The starting design is an 83-residue minibinder that sits against its target, an N-acetyltransferase domain-containing protein, with two helices. Helix 2 lies across the target's strands and neighbouring helices, while helix 1 adds a row of largely polar contacts. Every structure here, and every gain, loss or unchanged result, is a computational estimate rather than a measurement.

Target sequence: MIREIKIEDAAPFLQLSKQLDEETKFMLYEPGERKFTAEQQEQMIHRFIENEYATIFVAVEEESIVGFILVNGNHIQRKRHVASIVIGILQEYSGRGIGTRLFKEAEKWARLHDVWRLELTVMAHNTRAQALYKKVGFEKEGVKRAALIIGGENIDEYEMAKLLN

Starting binder sequence: GEAERLLQQIQALQKQMAEQQEQIAEAERELDAKKKRYKASGGKNADASANAERLLDLAIAFYMFYEGELDILIQKREEALNQ

Modelled complex:
Amino acid sequence: MIREIKIEDAAPFLQLSKQLDEETKFMLYEPGERKFTAEQQEQMIHRFIENEYATIFVAVEEESIVGFILVNGNHIQRKRHVASIVIGILQEYSGRGIGTRLFKEAEKWARLHDVWRLELTVMAHNTRAQALYKKVGFEKEGVKRAALIIGGENIDEYEMAKLLN
Amino acid sequence: GEAERLLQQIQALQKQMAEQQEQIAEAERELDAKKKRYKASGGKNADASANAERLLDLAIAFYMFYEGELDILIQKREEALNQ
């Protein structure tokens, strides 16, 4: 099921973030390390619910959030047609069409809000994400060389966009 | 008045933005750790690196969203002060 995020999703959405972290937590991090509270998550969701230029859709399976797509539009008049995208899906649920469904809902929302340019960035080595984006109609527009320094290494990012009709 | 109420909202949002900067820094440290483990494993944990990348992207997206909200609140407060 794909739907817009609700305030009641604060705890499940925080759990999604922890689950995306799960693999590294078994290997690197100590128990009891609290970086983000359910209350802080509620405040964040509340701002998205009240905002006219942004939204979050969640993919729900049996009371759990297993994926999301964030659509961050723009209040500036000359940029009102543009929104940036971030999408995340739990590995266990990848390959089930959830990414395509999340993008479909984001595009419906975009059209209803006069947004017709969707854009995102993706690290150059993340070929799986790039394949999804190309499948749903995104095209590469450029390379941000050394966009990040991670582990002492320069990481390039690709700029990708989709123009809606 | 309205200008004072908007200032309180601006200050609350700025506090959230500072907290979000900490979330970004944590996601960056996590990604650094995943990259080191990926290299030590001979490249066998690509999916774990992808998850860390998504968490960083999400943290940055929330911060950028807050920047937009802050701009709006500042504009509204300036308008209220000019009334």

## Step 1: Lys35Asn and Ala61Asn

Binder Lys35, in helix 1, touches target Ile150, and binder Ala61, in helix 2, rests on target Leu70 and Val86. What verdict would you give Lys35Asn with Ala61Asn for binding the target?

Prediction: Neutral; computed binding is flat. Both asparagines keep the old contacts, and Asn61 adds hydrogen bonds to target Asn72. These may only repay the cost of taking a polar group out of water. The starting sequence remains the working design.

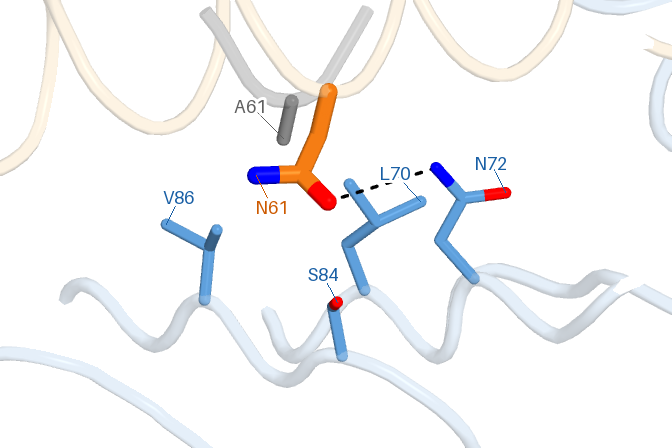
Ala61Asn is shown with the old side chain in gray, the new one in orange, and target Leu70, Asn72 and Val86 in blue. Only one of the repeated predictions is pictured each time, with dashes for its possible hydrogen bonds; some don't hold up in repeat predictions, and the text doesn't count them.

## Step 2: Gln16Asn and Glu69Ile

Binder Gln16, in helix 1, hydrogen-bonds to target Arg47, and binder Glu69, in helix 2, to target Asn51. Is the variant with Gln16Asn and Glu69Ile predicted to be the better binder?

Prediction: No, predicted far worse, and both changes are dropped. No reliable bound arrangement emerges. Asparagine may be too short to reach the arginine, and isoleucine's side chain cannot hydrogen-bond, but their effects cannot be separated.

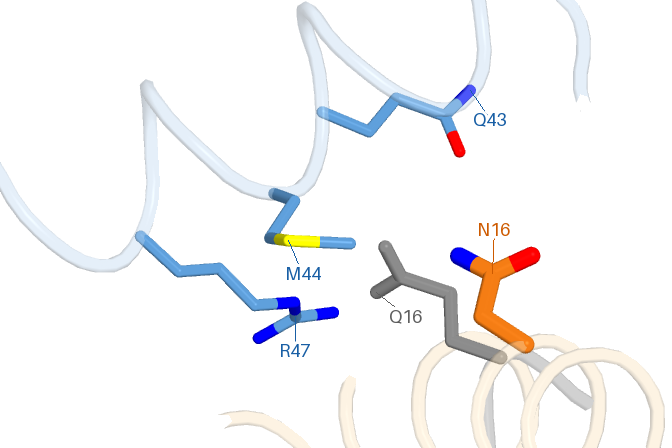
Gln16Asn is laid onto the earlier design's pose beside target Gln43, Met44 and Arg47.

## Step 3: Ile72Leu

Binder Ile72, in helix 2, leans on target loop residues Tyr53 and His75. If Ile72Leu were adopted, would it be worth keeping for binding purposes?

Prediction: Not especially; modelled binding barely changes. Leucine keeps target His75 but loses target Tyr53. This spot seems to accept either shape of hydrophobic side chain, and isoleucine stays.

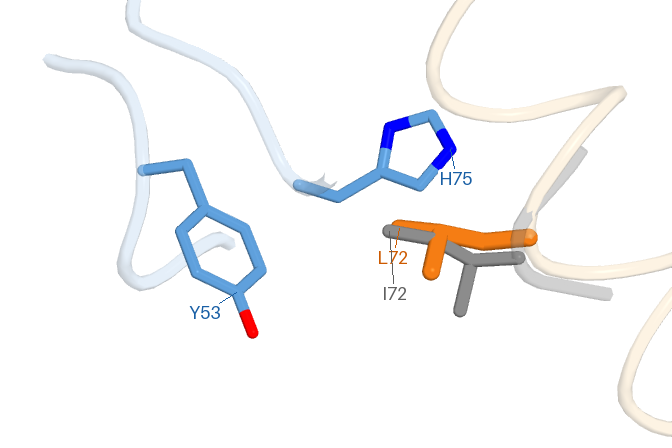
Ile72Leu appears beside target Tyr53 and His75.

## Step 4: Asp32Leu

Binder Asp32, in helix 1, touches target Gly151 and hydrogen-bonds to its backbone. What verdict would you give Asp32Leu?

Prediction: Neutral; expected binding is flat. Leucine gives up the hydrogen bond and lies against target Ile150 and Gly151. The added nonpolar contact plausibly offsets the lost bond, and the working design keeps aspartate.

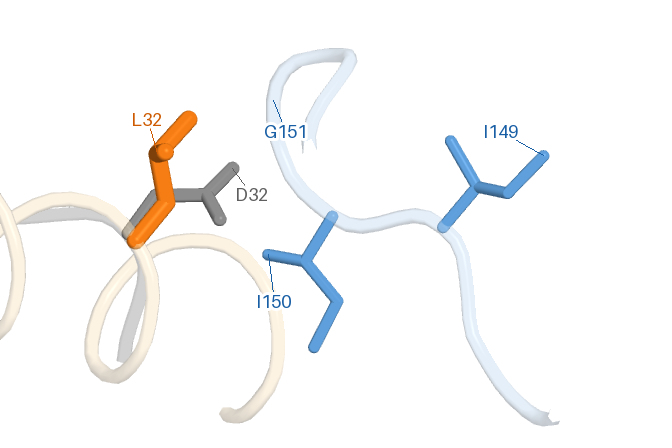
Asp32Leu is drawn with target Ile149, Ile150 and Gly151.

## Step 5: Gln9Tyr and Phe65Tyr

Binder Gln9, in helix 1, has no lasting target contact, while binder Phe65, in helix 2, nestles among target Arg47, Phe48, Asn51, Ala54 and Asn72. Do Gln9Tyr and Phe65Tyr together make the better predicted binder?

Prediction: No, predicted far worse, and neither is kept. The variant cannot be placed on the target with confidence. An extra hydroxyl may fit poorly in the enclosed site around position 65, though an effect of Gln9Tyr cannot be excluded.

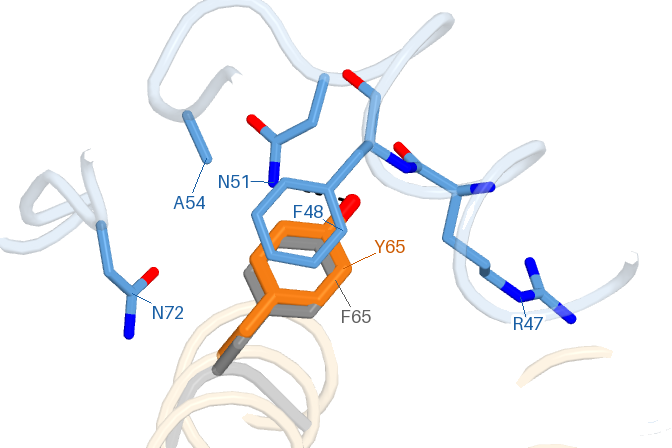
Phe65Tyr is shown among target Arg47, Phe48, Asn51, Ala54 and Asn72.

## Step 6: Glu53Tyr

Binder Glu53, in helix 2, rests on target Met123 and hydrogen-bonds to target loop residues His125 and Asn126. If Glu53Tyr were adopted, would it be worth keeping?

Prediction: No, computed binding declines with it. The bound position becomes uncertain, so no new contacts can be assigned. A bulky ring probably cannot reproduce the carboxylate's bonds to the loop.

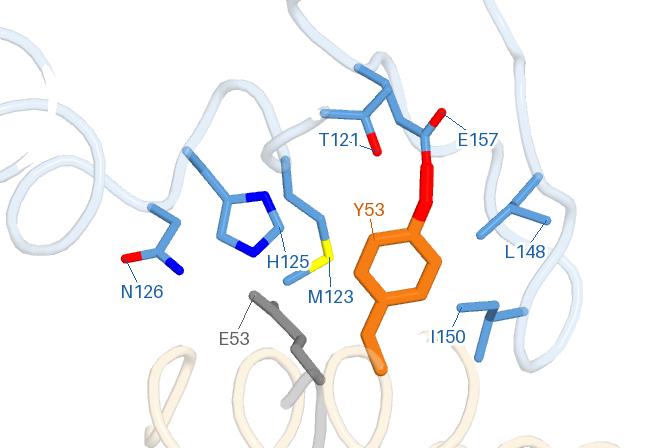
Glu53Tyr appears near target Met123, His125 and Asn126.

## Step 7: Asp57Tyr

Binder Asp57, in helix 2, touches only Val86, on a target strand. What verdict would you give Asp57Tyr for binding the target?

Prediction: Favourable; modelled binding goes up. Tyrosine spreads over target Thr121, Val122, Met123 and Glu157, hydrogen-bonding to the Met123 backbone and to Glu157. It likely covers strand surface that aspartate cannot reach, while offering a hydrogen-bond donor to an acidic neighbour. Tyr57 joins the working design.

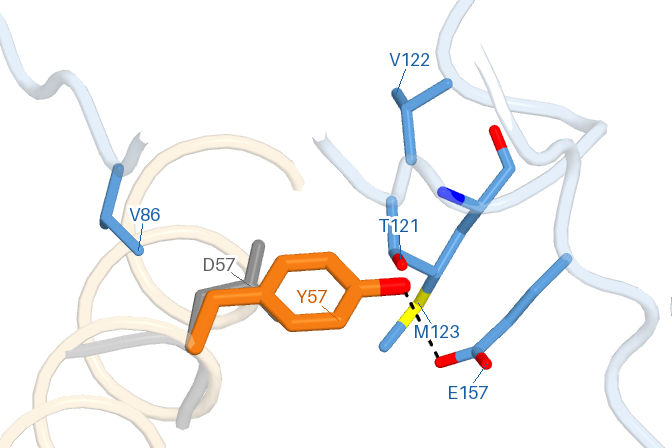
Asp57Tyr is drawn with target Val86, Thr121, Val122, Met123 and Glu157.

## Step 8: Ala52Ser

Binder Ala52, in helix 2, makes no consistent contact with the target. Is the Ala52Ser variant predicted to be the better binder here?

Prediction: No, predicted comparable. Serine only grazes target Leu20 and Asp21, apparently too lightly for its hydroxyl to matter. Alanine stays.

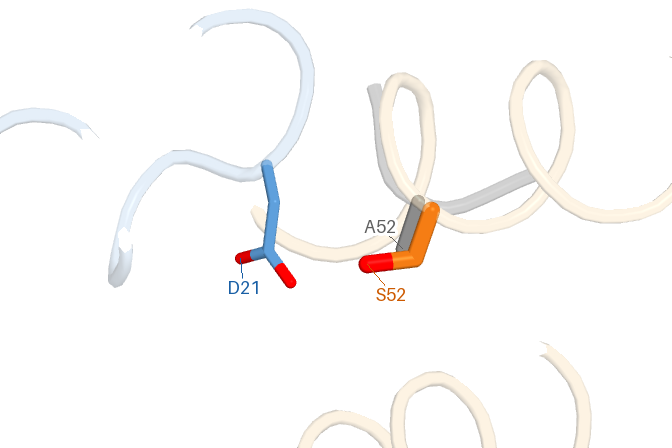
Ala52Ser is shown near target Asp21.

## Step 9: Arg37Lys

Binder Arg37, in helix 1, has no stable target partner in the working design. Would Arg37Lys be worth keeping for binding purposes?

Prediction: Not especially; expected binding barely changes. Lysine finds no regular partner either. Exchanging one positive side chain for another probably leaves the target facing much the same surface, and arginine remains.

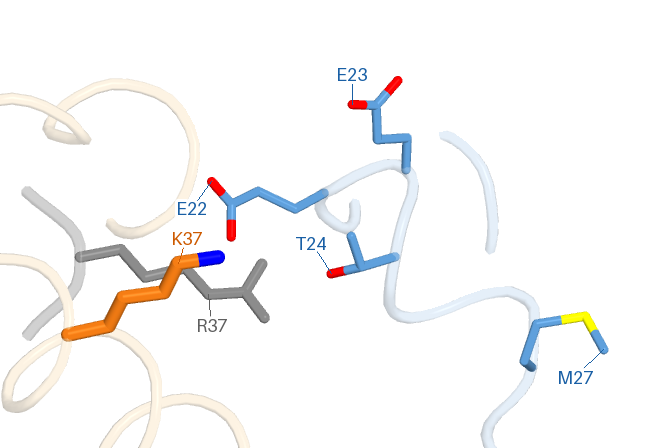
Arg37Lys appears with target Glu22, Glu23, Thr24 and Met27.

## Step 10: Tyr57Ser

Binder Tyr57 covers target Thr121, Val122, Met123 and Glu157, with hydrogen bonds to the last two. What verdict would you give Tyr57Ser?

Prediction: Unfavourable; computed binding goes down. Serine touches only target Val86, as aspartate does at this position. This suggests that tyrosine's advantage depends on its size and reach, and that merely being uncharged or carrying a hydroxyl is not enough. Tyr57 stays.

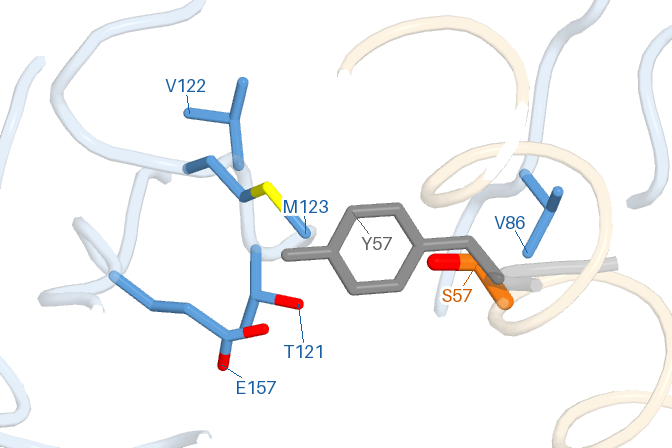
Tyr57Ser is shown against target Val86, Thr121, Met123 and Glu157.

## Step 11: Lys35Tyr

In the working design, binder Lys35 forms a salt bridge with target Glu153. Is the Lys35Tyr variant predicted to be the better binder?

Prediction: Yes, predicted far better. Tyrosine settles against target His125, Ile150, Glu153 and Ile155 and hydrogen-bonds to Glu153. Its ring probably buries a partly hydrophobic patch that neither lysine nor asparagine covers well, while its hydroxyl preserves a polar link to the glutamate. Tyr35 is carried forward.

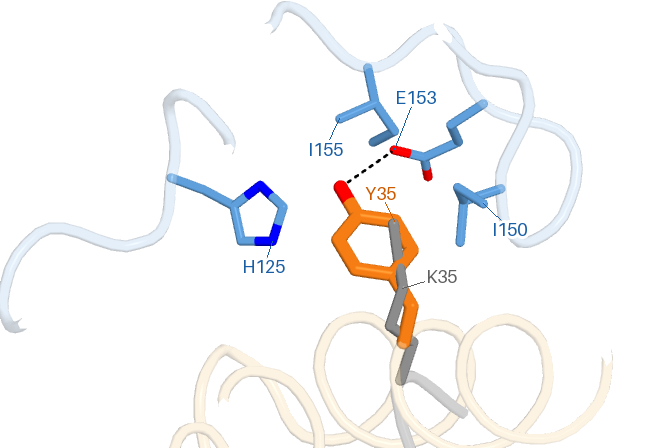
Lys35Tyr is drawn among target His125, Ile150, Glu153 and Ile155.

## Step 12: Lys39Ile

Binder Lys39, one turn further along helix 1, lies against target Glu153 and forms a salt bridge with it. If Lys39Ile were adopted, would it be worth keeping?

Prediction: Not especially; modelled binding hardly moves. Isoleucine makes no lasting target contact, so the bridge seems to contribute little, as is common where water competes for the charges. Lysine is retained.

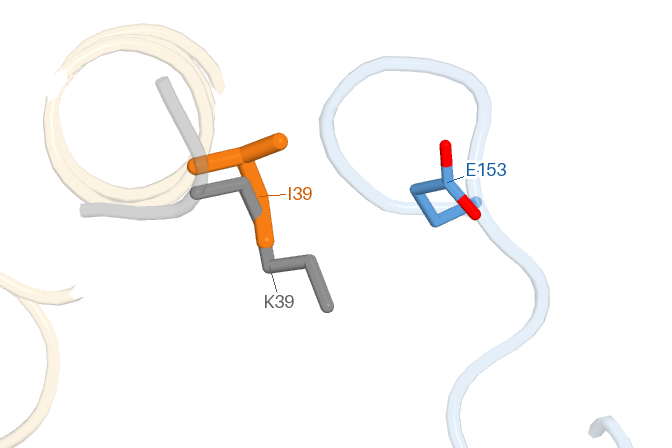
Lys39Ile appears beside target Glu153.

## Step 13: Lys34His

Binder Lys34, in helix 1, touches target Glu23 and holds target Asp21 through a salt bridge and a hydrogen bond to its backbone. What verdict would you give Lys34His?

Prediction: Neutral; expected binding is flat. Histidine trades those interactions for contact with target Thr24. Either the new contact compensates or the old ones are worth little. The working design keeps lysine.

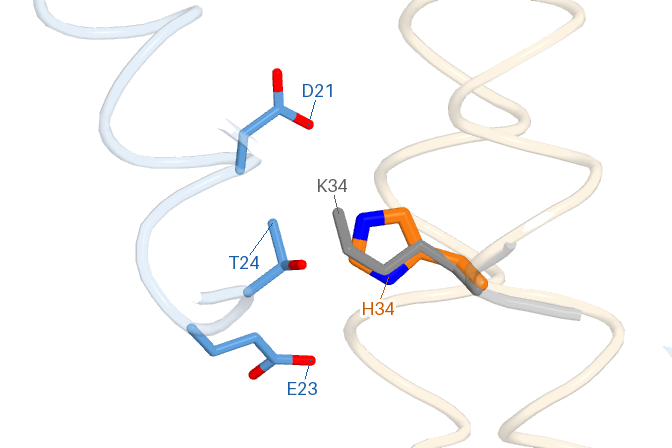
Lys34His is shown with target Asp21, Glu23 and Thr24.

## Step 14: Arg54His

Binder Arg54, in helix 2, hydrogen-bonds to target Tyr133 in the working design. Is the Arg54His variant predicted to be the better binder here?

Prediction: No, predicted worse, and it is set aside. Histidine hydrogen-bonds to target Asn126 and the backbone of target Ile87, so the contacts alone do not explain the decline. Its rigid polar ring may be awkward to bury here.

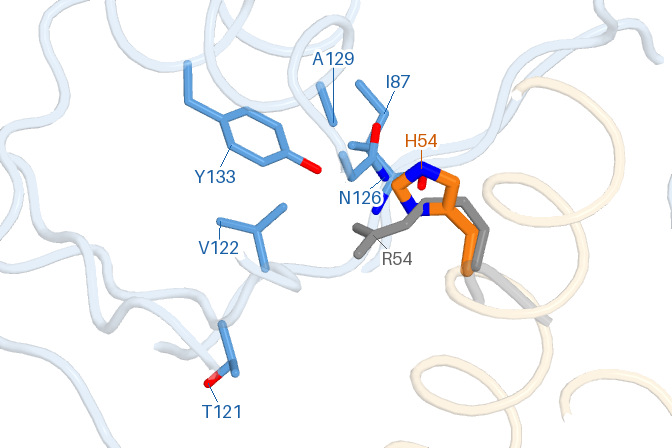
Arg54His is drawn near target Ile87, Asn126 and Tyr133.

## Step 15: Leu58Trp

Binder Leu58, in helix 2, sits against target Phe13 and Phe68. If Leu58Trp were adopted, would it be worth keeping for binding purposes?

Prediction: No, computed binding declines with it. Tryptophan keeps target Phe68 but exchanges Phe13 for target Leu16, Ser17 and Leu20. Binder Lys34 and Asn51 also lose hydrogen bonds to the target backbone at Asp21 and Leu20, suggesting that the large ring nudges the binder out of position. Leucine stays.

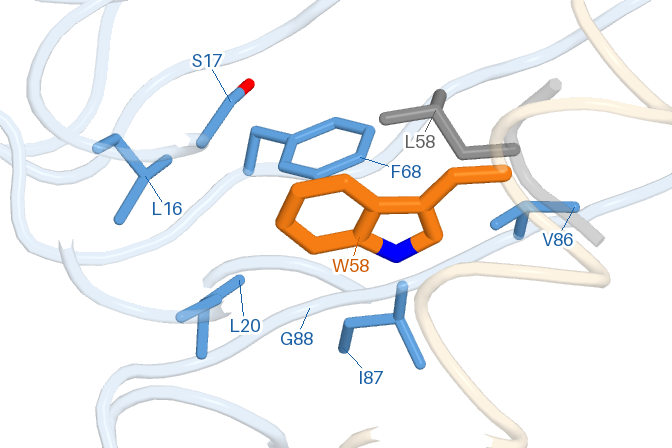
Leu58Trp appears among target Leu16, Ser17, Leu20 and Phe68.

## Step 16: Arg54Thr

Binder Arg54 still makes its hydrogen bond to target Tyr133. What verdict would you give Arg54Thr for binding the target?

Prediction: Favourable; modelled binding goes up. Threonine gives up that bond and rests on Phe68, in a target strand. A compact, uncharged side chain with a methyl group is probably easier to bury here than arginine or histidine, despite their hydrogen bonds. Thr54 enters the working design.

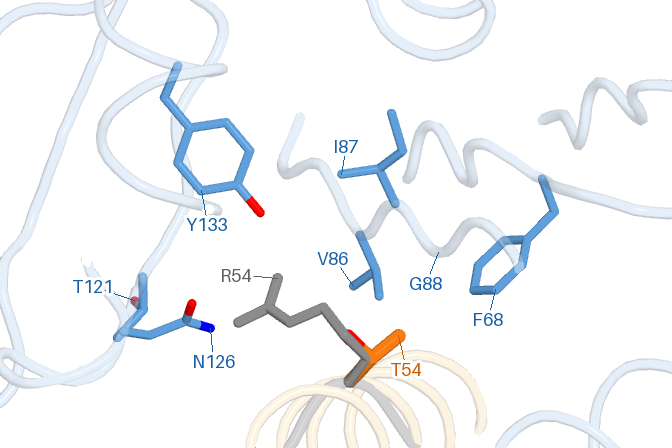
Arg54Thr is shown with target Phe68, Ile87 and Tyr133.

## Step 17: Tyr66Phe

Binder Tyr66, in helix 2, lies along Met44 and Arg47 of a target helix. Is the Tyr66Phe variant predicted to be the better binder?

Prediction: No, predicted comparable. Phenylalanine keeps both contacts, which suggests that the ring supplies them and the hydroxyl is dispensable. Tyrosine remains.

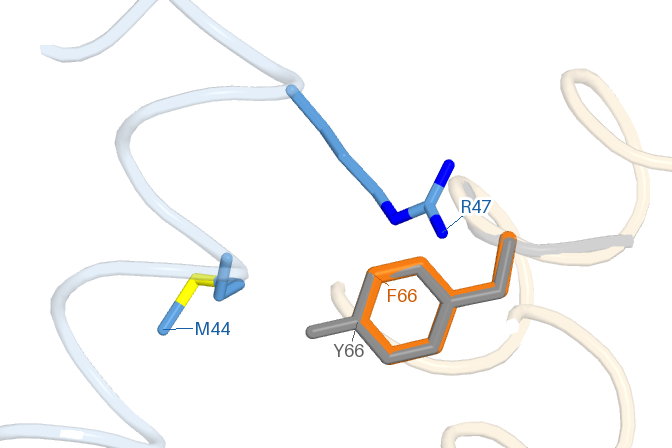
Tyr66Phe is drawn beside target Met44 and Arg47.

## Step 18: Glu30Lys and Phe62Ile

Binder Glu30, in helix 1, lies close to target Asp21, which is also negative. Binder Phe62, in helix 2, contacts target Met44, Phe48 and Leu70. If Glu30Lys and Phe62Ile were adopted together, would they be worth keeping?

Prediction: Yes, expected binding improves with them, and both are kept. Lys30 forms a salt bridge with target Asp21, while Ile62 retains only target Met44. Turning repulsion into attraction is a plausible source of the gain, but neither change is tested alone, so the credit belongs to the pair.

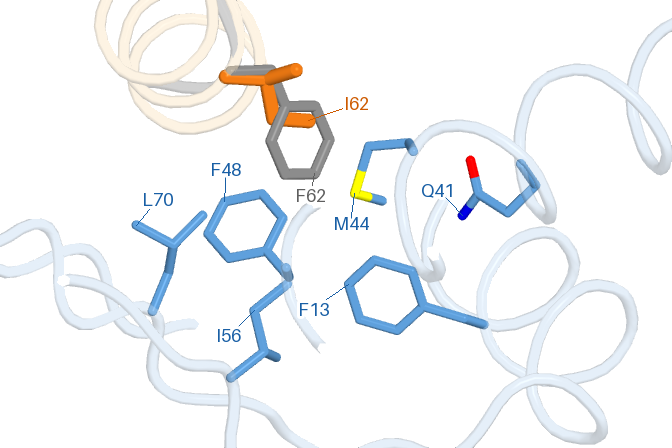
Phe62Ile appears among target Phe13, Met44, Phe48 and Leu70.

## The resulting design

The best design of the series carries Glu30Lys, Lys35Tyr, Arg54Thr, Asp57Tyr and Phe62Ile. It is predicted to bind far better than the start, and its interface is modelled with confidence.

Final binder sequence: GEAERLLQQIQALQKQMAEQQEQIAEAERKLDAKYKRYKASGGKNADASANAETLLYLAIAIYMFYEGELDILIQKREEALNQ

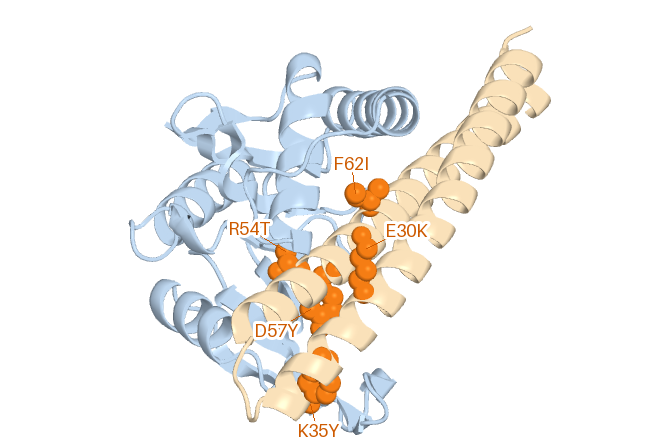
The whole final complex shows the target in pale blue and the binder in pale orange, with side chains that differ from the start as orange spheres.

## What this target wants from a binder

The predictions favour tyrosine at binder positions 35 and 57, where a ring covers target strand surface and a hydroxyl can reach a glutamate: target Glu153 for the first, Glu157 for the second. At binder position 54 they favour compact threonine against target Phe68. They also favour lysine at 30, opposite target Asp21, in combination with isoleucine at 62.

Much of the remaining modelled interface runs along helix 2, with binder Leu58 and Phe65 supplying hydrophobic contact and Glu53 bonding to target Met123 and Asn126. Binder Gln16 and Glu69 provide polar links to target Arg47 and Asn51. The case for preserving Gln16, Phe65 and Glu69 rests on paired changes and is less certain. The substitutions tried at binder positions 32, 34, 37, 39, 52, 66 and 72 make little predicted difference, even when they remove a salt bridge.

The predictions disfavour short side chains at binder position 57, tyrosine at 53, histidine at 54 and tryptophan at 58. Added bulk appears to pay where there is uncovered target surface to reach, and to cost where the existing side chain already fits.